# Mutations in a nanobody designed against a bacterial MIP18 family-like domain-containing protein

Target sequence: MELKEKVAQALTQVIDPETSLDVMRMRLVTDLNVTDDGVVSLTFIPSSPVCPLGFQLAISIQEAIKRVEGVKDIKIDVKNFVYAEQVKMALEQNK

Starting nanobody, numbered sequentially along the chain: QVQLAETGGGLVQPGGARTLSCAASESISNFFFMGWYRQAPGKPRELVAEILITGTAYYGDSLKGRFTISRDNAANTVNLQMNNLAPEDTALYYCNAERWKTGREREYWGQGTQVTVSS

The predicted pose of the binder on its target:
Amino acid sequence: MELKEKVAQALTQVIDPETSLDVMRMRLVTDLNVTDDGVVSLTFIPSSPVCPLGFQLAISIQEAIKRVEGVKDIKIDVKNFVYAEQVKMALEQNK
Amino acid sequence: QVQLAETGGGLVQPGGARTLSCAASESISNFFFMGWYRQAPGKPRELVAEILITGTAYYGDSLKGRFTISRDNAANTVNLQMNNLAPEDTALYYCNAERWKTGREREYWGQGTQVTVSS
């Protein structure tokens, strides 16, 4: 299994507690790319601009990717969320 | 422009089986999700099954257990095995594909293939 597929598989384990569906099925993760160097990039789009789980889900996504062997760096953009900049700052701190 | 071509439709007896196949004009590894939807006359289109690039499959609630979706990377197809077909499974079956990106040109549909289960 290639690294990008391992990352996608890991993300199927991140469950939104409000829906009980994984973030991939919900299409909350878009633009997923994994370079040969192990750099993972993606865009997180919460289900609403005021999603109360926006921070929690973003951190859970990052943590799931961190556990994948071969990942060297993680770049998560956040769109359509009122606290997008704050989430991106928290993700940098949590690296 | 991505093209999706469905094959495998036709007339089938109750209790019978059918495999639908969806071929894509580019590598199926370019799509994050591929899947099958169906629409019977006068009914809304409904999800039958979808499969993530990893092979993880998701099924519509009423169809679990009789239908199996799979990816065949060598043949570049996504296939739907349908077993124990009944007249209520009569519908136009559509292949669908979604890319890794958001936007208008990120979702593609086939023209559909008719499956008709005789009553």

All structures and binding effects described here are predicted by computation and have not been measured in the laboratory.

## Step 1: Tyr58Ala

Replacing Tyr58 in the nanobody's CDR2 with alanine lowers predicted affinity. The mutation removes an aromatic ring and its hydroxyl, but neither sequence has a reliably modelled placement on the target, so no contact can be blamed. The starting sequence remains the working design.

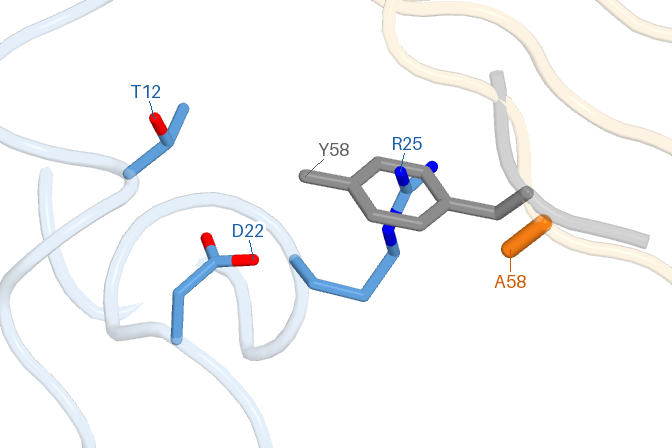
Tyr58Ala with target Thr12, Asp22 and Arg25; in the close-ups the old side chain is gray, the new one orange and target residues blue. Throughout, dashed lines are the polar contacts of just the one model drawn; the text follows the consensus of the predictions, so the two can differ.

## Step 2: Tyr58Phe

Phenylalanine at the same position ranks lower than the working design. The ring survives and only the hydroxyl goes, which hints that the hydroxyl is useful, although the binding geometry is too uncertain to show how.

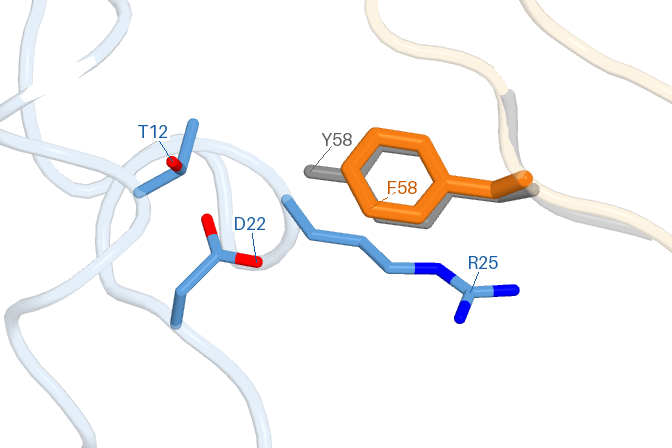
Tyr58Phe with target Thr12, Asp22 and Arg25.

## Step 3: Thr54Arg

Thr54Arg, also in CDR2, underperforms in silico. A small polar side chain becomes long and positively charged, but without a dependable model of the complex, the effects of size and charge cannot be separated.

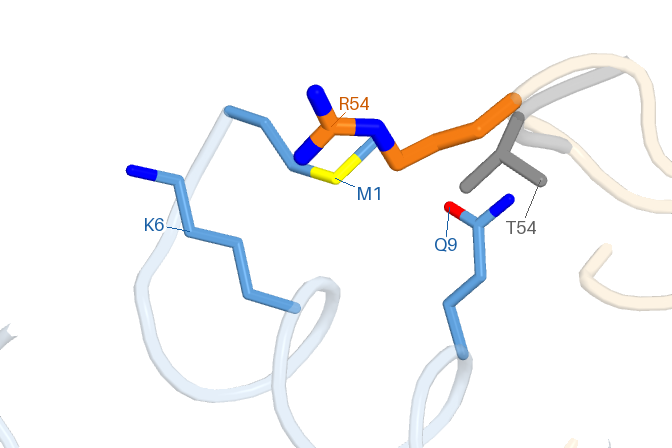
Thr54Arg with target Met1, Lys6 and Gln9, the old binder laid onto the new pose.

## Step 4: Phe33His

Predicted affinity decreases when Phe33 in CDR1 becomes histidine. The new ring is smaller and more polar, and may offer a poorer hydrophobic surface. The nanobody's placement remains unresolved.

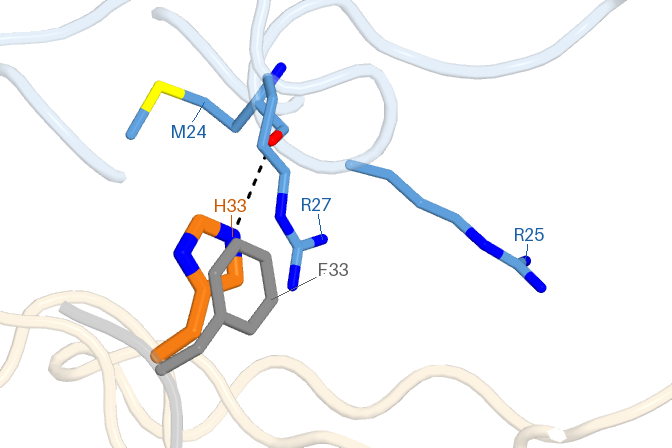
Phe33His with target Met24, Arg25 and Arg27.

## Step 5: Glu98Gln

The CDR3 mutation Glu98Gln ranks lower. Glutamine keeps roughly the shape of glutamate without its negative charge, so the charge may matter, though no partner for it can be assigned with confidence.

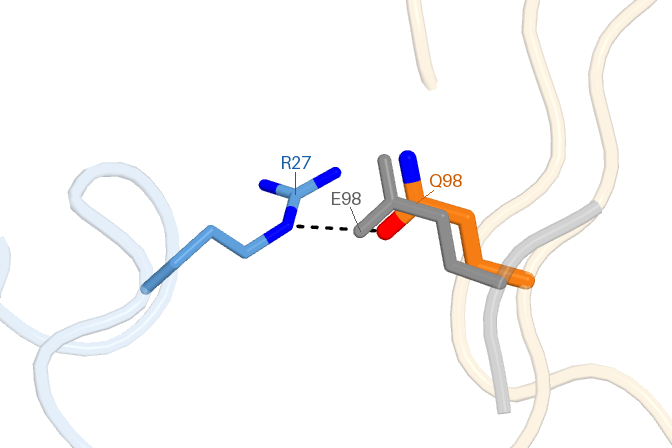
Glu98Gln with target Arg27.

## Step 6: Ile53Ala and Trp100Tyr

Together, Ile53Ala in CDR2 and Trp100Tyr in CDR3 underperform in silico. Both reduce hydrophobic bulk. The complex is still poorly defined, and the decline cannot be assigned to either mutation.

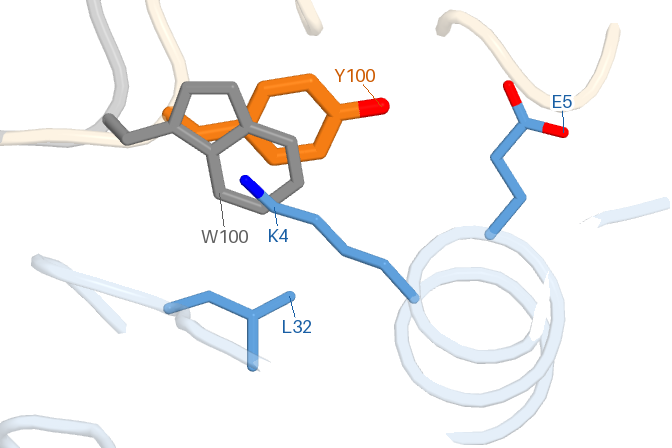
Trp100Tyr with target Lys4, Glu5 and Leu32.

## Step 7: Tyr58Phe and Glu98Arg

Combining Tyr58Phe with the charge reversal Glu98Arg decreases predicted affinity. No trustworthy binding mode emerges. Because Tyr58Phe already ranks lower alone, the pair says little about arginine itself.

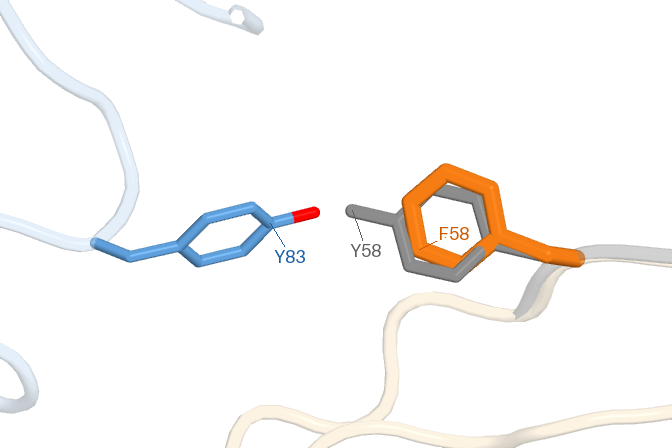
Tyr58Phe with target Tyr83, the old binder laid onto the new pose.

## Step 8: Glu50Tyr

With tyrosine in place of Glu50 in CDR2, the nanobody ranks lower. An acidic group gives way to a bulky neutral ring, but the models are too uncertain to explain the result. The working design is still the starting sequence.

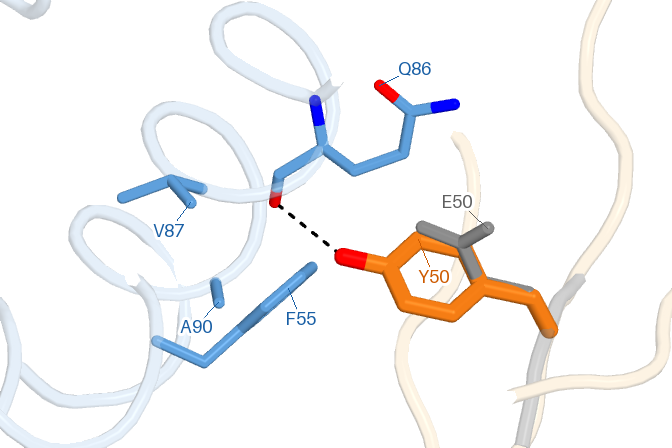
Glu50Tyr with target Phe55, Gln86, Val87 and Ala90, the old binder laid onto the new pose.

## Step 9: Phe32Val

Phe32Val in CDR1 increases predicted affinity by a large margin and is carried forward. The nanobody now adopts a well-defined position on the target, yet Val32 only grazes target Met24. So small a contact hardly explains the gain. The phenyl ring may have obstructed the approach, or the β-branched valine may favor a more suitable loop shape.

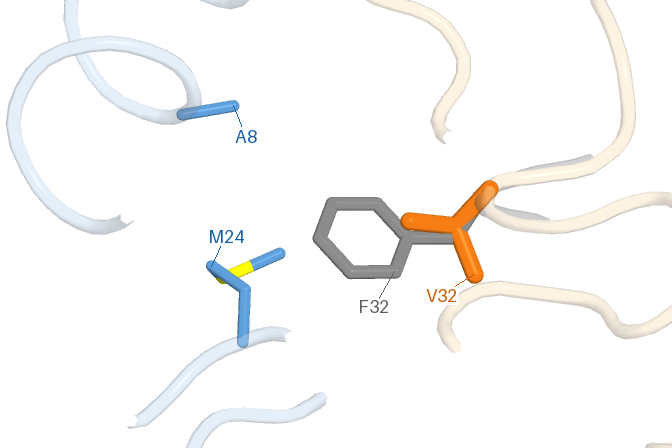
Phe32Val with target Ala8 and Met24.

## Step 10: Thr56Asp

Thr56Asp in CDR2 ranks far lower than the new working design. Both side chains make only marginal contact with target Thr12, and the losses appear elsewhere. Binder Thr54 no longer rests against target Glu5, and binder Trp100 loses its backbone hydrogen bonds with target Thr30 and Asp31. An unpaired negative charge at the interface edge may shift the whole nanobody.

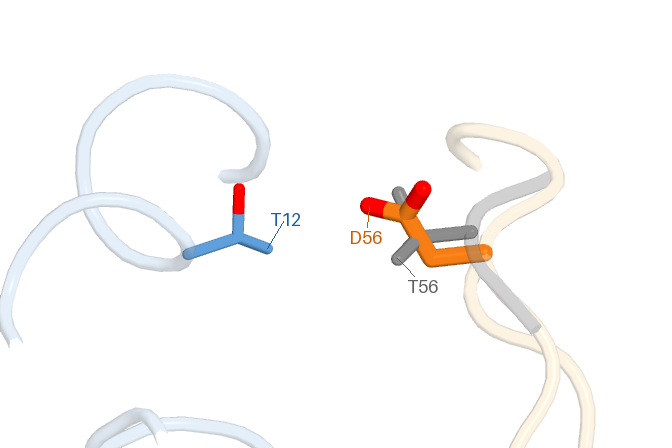
Thr56Asp with target Thr12.

## Step 11: Ile53Val

Shortening Ile53 to valine outperforms the working design in silico, and the mutation is kept. Either residue just brushes target Glu5, and the backbone hydrogen bond between binder Trp100 and target Thr30 disappears. The contacts therefore do not account for the improvement.

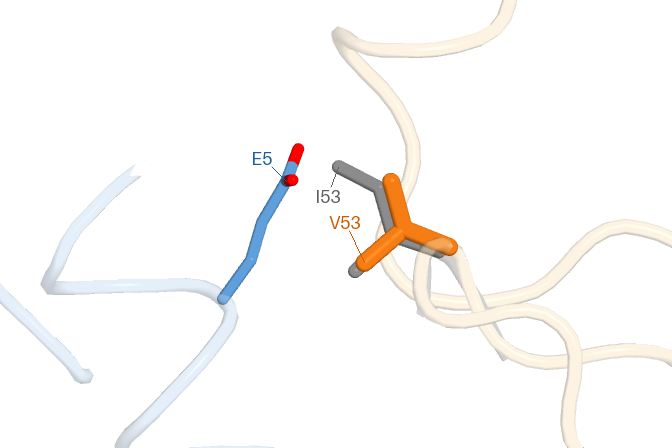
Ile53Val with target Glu5.

## Step 12: Trp100Phe

Predicted affinity increases with Trp100Phe, which joins the working design. Tryptophan lies against target Lys4, Ala8 and Leu32, and its main chain hydrogen-bonds to that of Asp31. Phenylalanine retains only the contacts with Lys4 and Leu32, and binder Thr102 also loses a backbone hydrogen bond with Asp31.

In exchange, binder Lys101 pairs main chain to main chain with target Leu32, and binder Ser29 gains a backbone hydrogen bond with target Lys4. The smaller ring plausibly lets CDR3 settle differently along the target loop while still covering leucine and the aliphatic part of lysine.

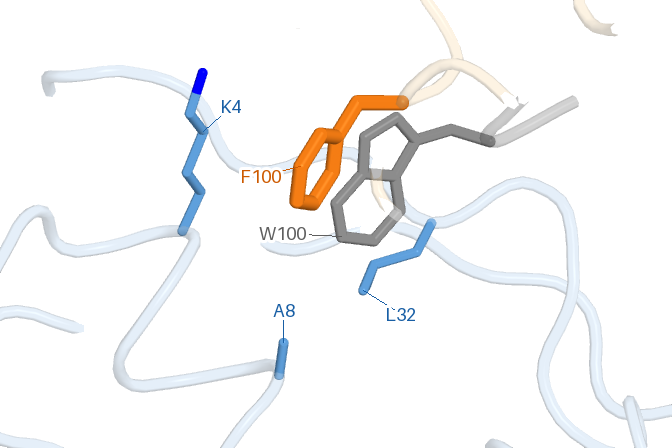
Trp100Phe with target Lys4, Ala8 and Leu32.

## Step 13: Arg106Tyr

Arg106Tyr in CDR3 causes a large decrease in predicted affinity. Arginine forms a salt bridge with target Asp31, whereas tyrosine finds no lasting partner. The Ser29 and Lys101 hydrogen bonds gained in step 12 vanish, and binder Phe100 bonds to the Asp31 main chain instead. The salt bridge thus appears to help hold CDR3 in its favored arrangement.

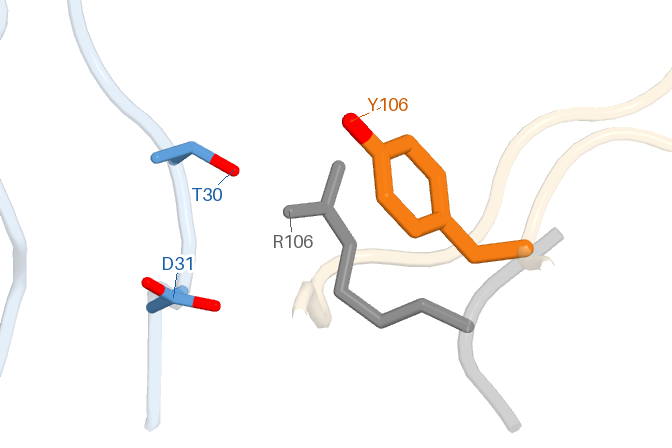
Arg106Tyr with target Thr30 and Asp31.

## Step 14: Thr54Leu and Thr56Ser

The CDR2 pair Thr54Leu and Thr56Ser ranks far lower. In the working design, Thr54 sits against Glu5, Ala8 and Gln9 on a target helix and hydrogen-bonds to Gln9, which Thr56 touches lightly. The variant loses its defined placement altogether. Leucine may be too bulky so close to the helix, as arginine may have been in step 3, but its effect is not isolated from that of Ser56.

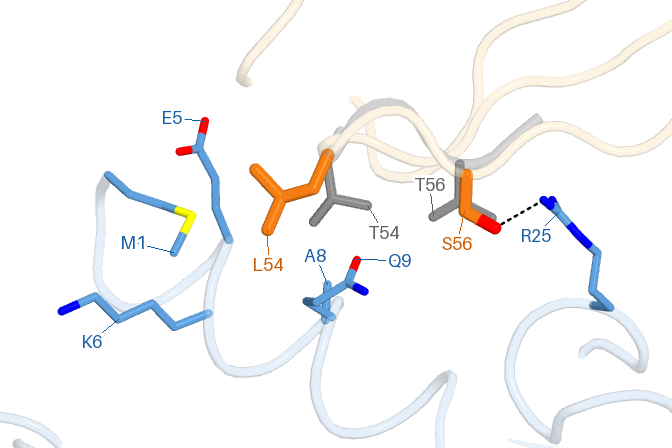
Thr54Leu and Thr56Ser with target Met1, Glu5, Lys6, Ala8, Gln9 and Arg25.

## Step 15: Arg99Ser

Arg99Ser in CDR3 underperforms heavily in silico. Neither residue makes a persistent contact with the target, but the main-chain bond between binder Lys101 and target Leu32 is lost. The effect is presumably indirect, perhaps through the conformation of CDR3 in this sequence background.

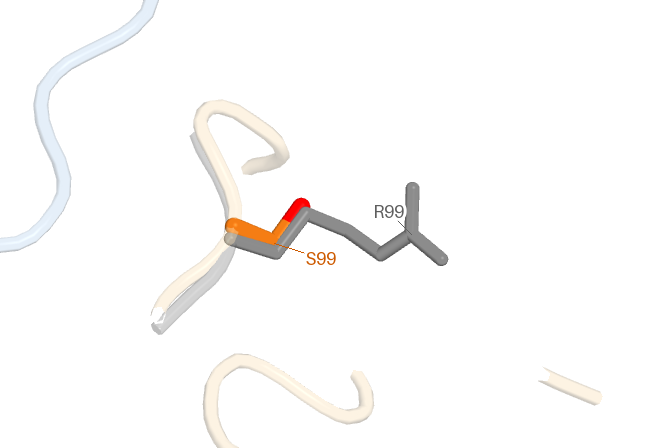
Arg99Ser, with no target residue close enough to be drawn.

## Step 16: Phe33Val

Predicted affinity decreases sharply with Phe33Val. The Phe33 ring lies against target Met24 and Arg27, and with valine the complex can no longer be modelled reliably. A flat, nonpolar ring suits both methionine and the face of arginine. The lower ranks of both valine and histidine suggest that ring size and hydrophobicity each contribute.

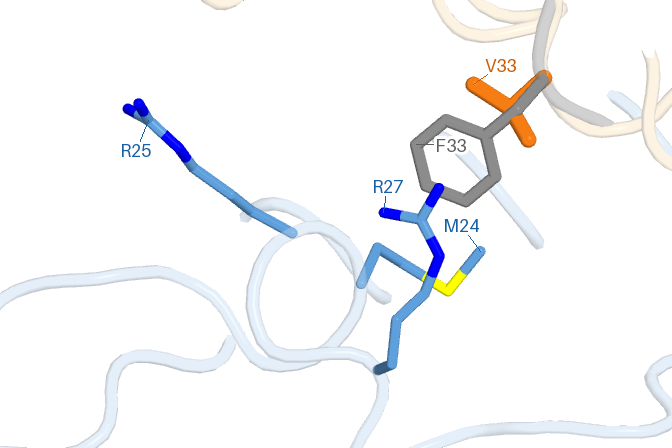
Phe33Val with target Met24, Arg25 and Arg27, the variant laid onto the earlier design's pose.

## Step 17: Thr54Ser and Arg99Ser

Thr54Ser combined with Arg99Ser ranks higher, and both mutations are carried forward. Ser54 keeps threonine's contacts with target Ala8 and Gln9 but gives up the Glu5 contact and the hydrogen bond to Gln9. Position 99 still has no stable partner on the target.

Arg99Ser alone ranks far lower on the same background, so the gain evidently depends on Ser54, perhaps because a smaller residue fits the helix more easily. Thr54Ser is not tested alone, so whether Ser99 helps or is merely tolerated beside it remains open.

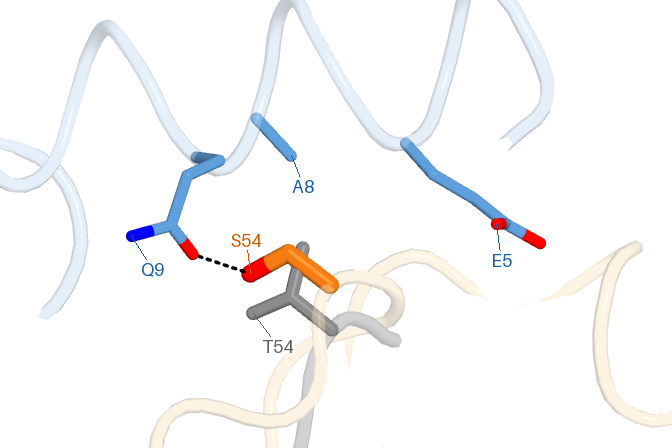
Thr54Ser with target Glu5, Ala8 and Gln9.

## Step 18: Tyr58His and Glu98Ala

Tyr58His together with Glu98Ala greatly underperforms in silico. In the working design, Tyr58 hydrogen-bonds to target Asp22 and lies against Asp22 and Arg25, while Glu98 forms a salt bridge with target Arg27. The variant has no dependable binding mode. Histidine has a shorter reach than tyrosine and alanine cannot pair with arginine, so either mutation could be responsible, consistent with the declines in steps 1, 2 and 5.

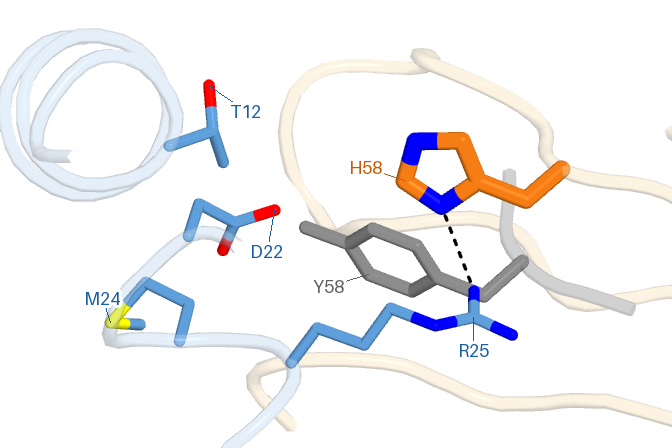
Tyr58His with target Thr12, Asp22, Met24 and Arg25.

## What the predictions favor for this target

The best design is that of step 17, carrying Phe32Val, Ile53Val, Thr54Ser, Arg99Ser and Trp100Phe. It ranks far higher than the starting nanobody, and its interface is predicted with confidence.

Final sequence: QVQLAETGGGLVQPGGARTLSCAASESISNFVFMGWYRQAPGKPRELVAEILVSGTAYYGDSLKGRFTISRDNAANTVNLQMNNLAPEDTALYYCNAESFKTGREREYWGQGTQVTVSS

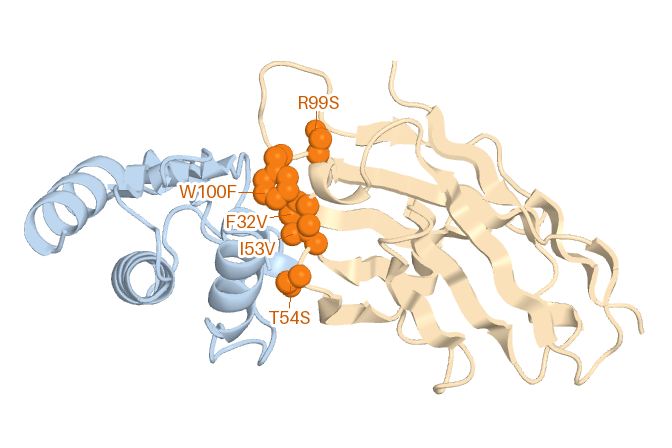
The final complex, with the target pale blue, the binder pale orange and side chains that differ from the start shown as orange spheres.

The predictions favor complementary charges along the target's loop: binder Glu50 and Glu98 pair with target Arg27, and binder Arg106 with target Asp31. Aromatic residues supply much of the packing. Binder Phe33 covers target Met24 and Arg27, Phe100 meets Lys4 and Leu32, and Tyr58 spans Asp22 and Arg25 while hydrogen-bonding to Asp22.

Against the target helix, the models favor compact, uncharged CDR2 side chains. Binder Val53 contacts Glu5, Ser54 contacts Ala8 and Gln9, and Thr56 contacts Thr12, while the nonpolar Leu52 bridges Ala8 and Met24. Backbone hydrogen bonds complete the interface, linking binder Ser29, Tyr59 and Lys101 to target Lys4, Arg25 and Leu32, respectively.

The predictions argue against removing the paired charges, replacing Phe33 or Tyr58, placing bulk at binder position 54 or an acid at 56, and introducing Ser99 without Ser54. Valine is preferred to phenylalanine at binder position 32, and phenylalanine to tryptophan at 100, so extra hydrophobic bulk does not by itself raise predicted affinity.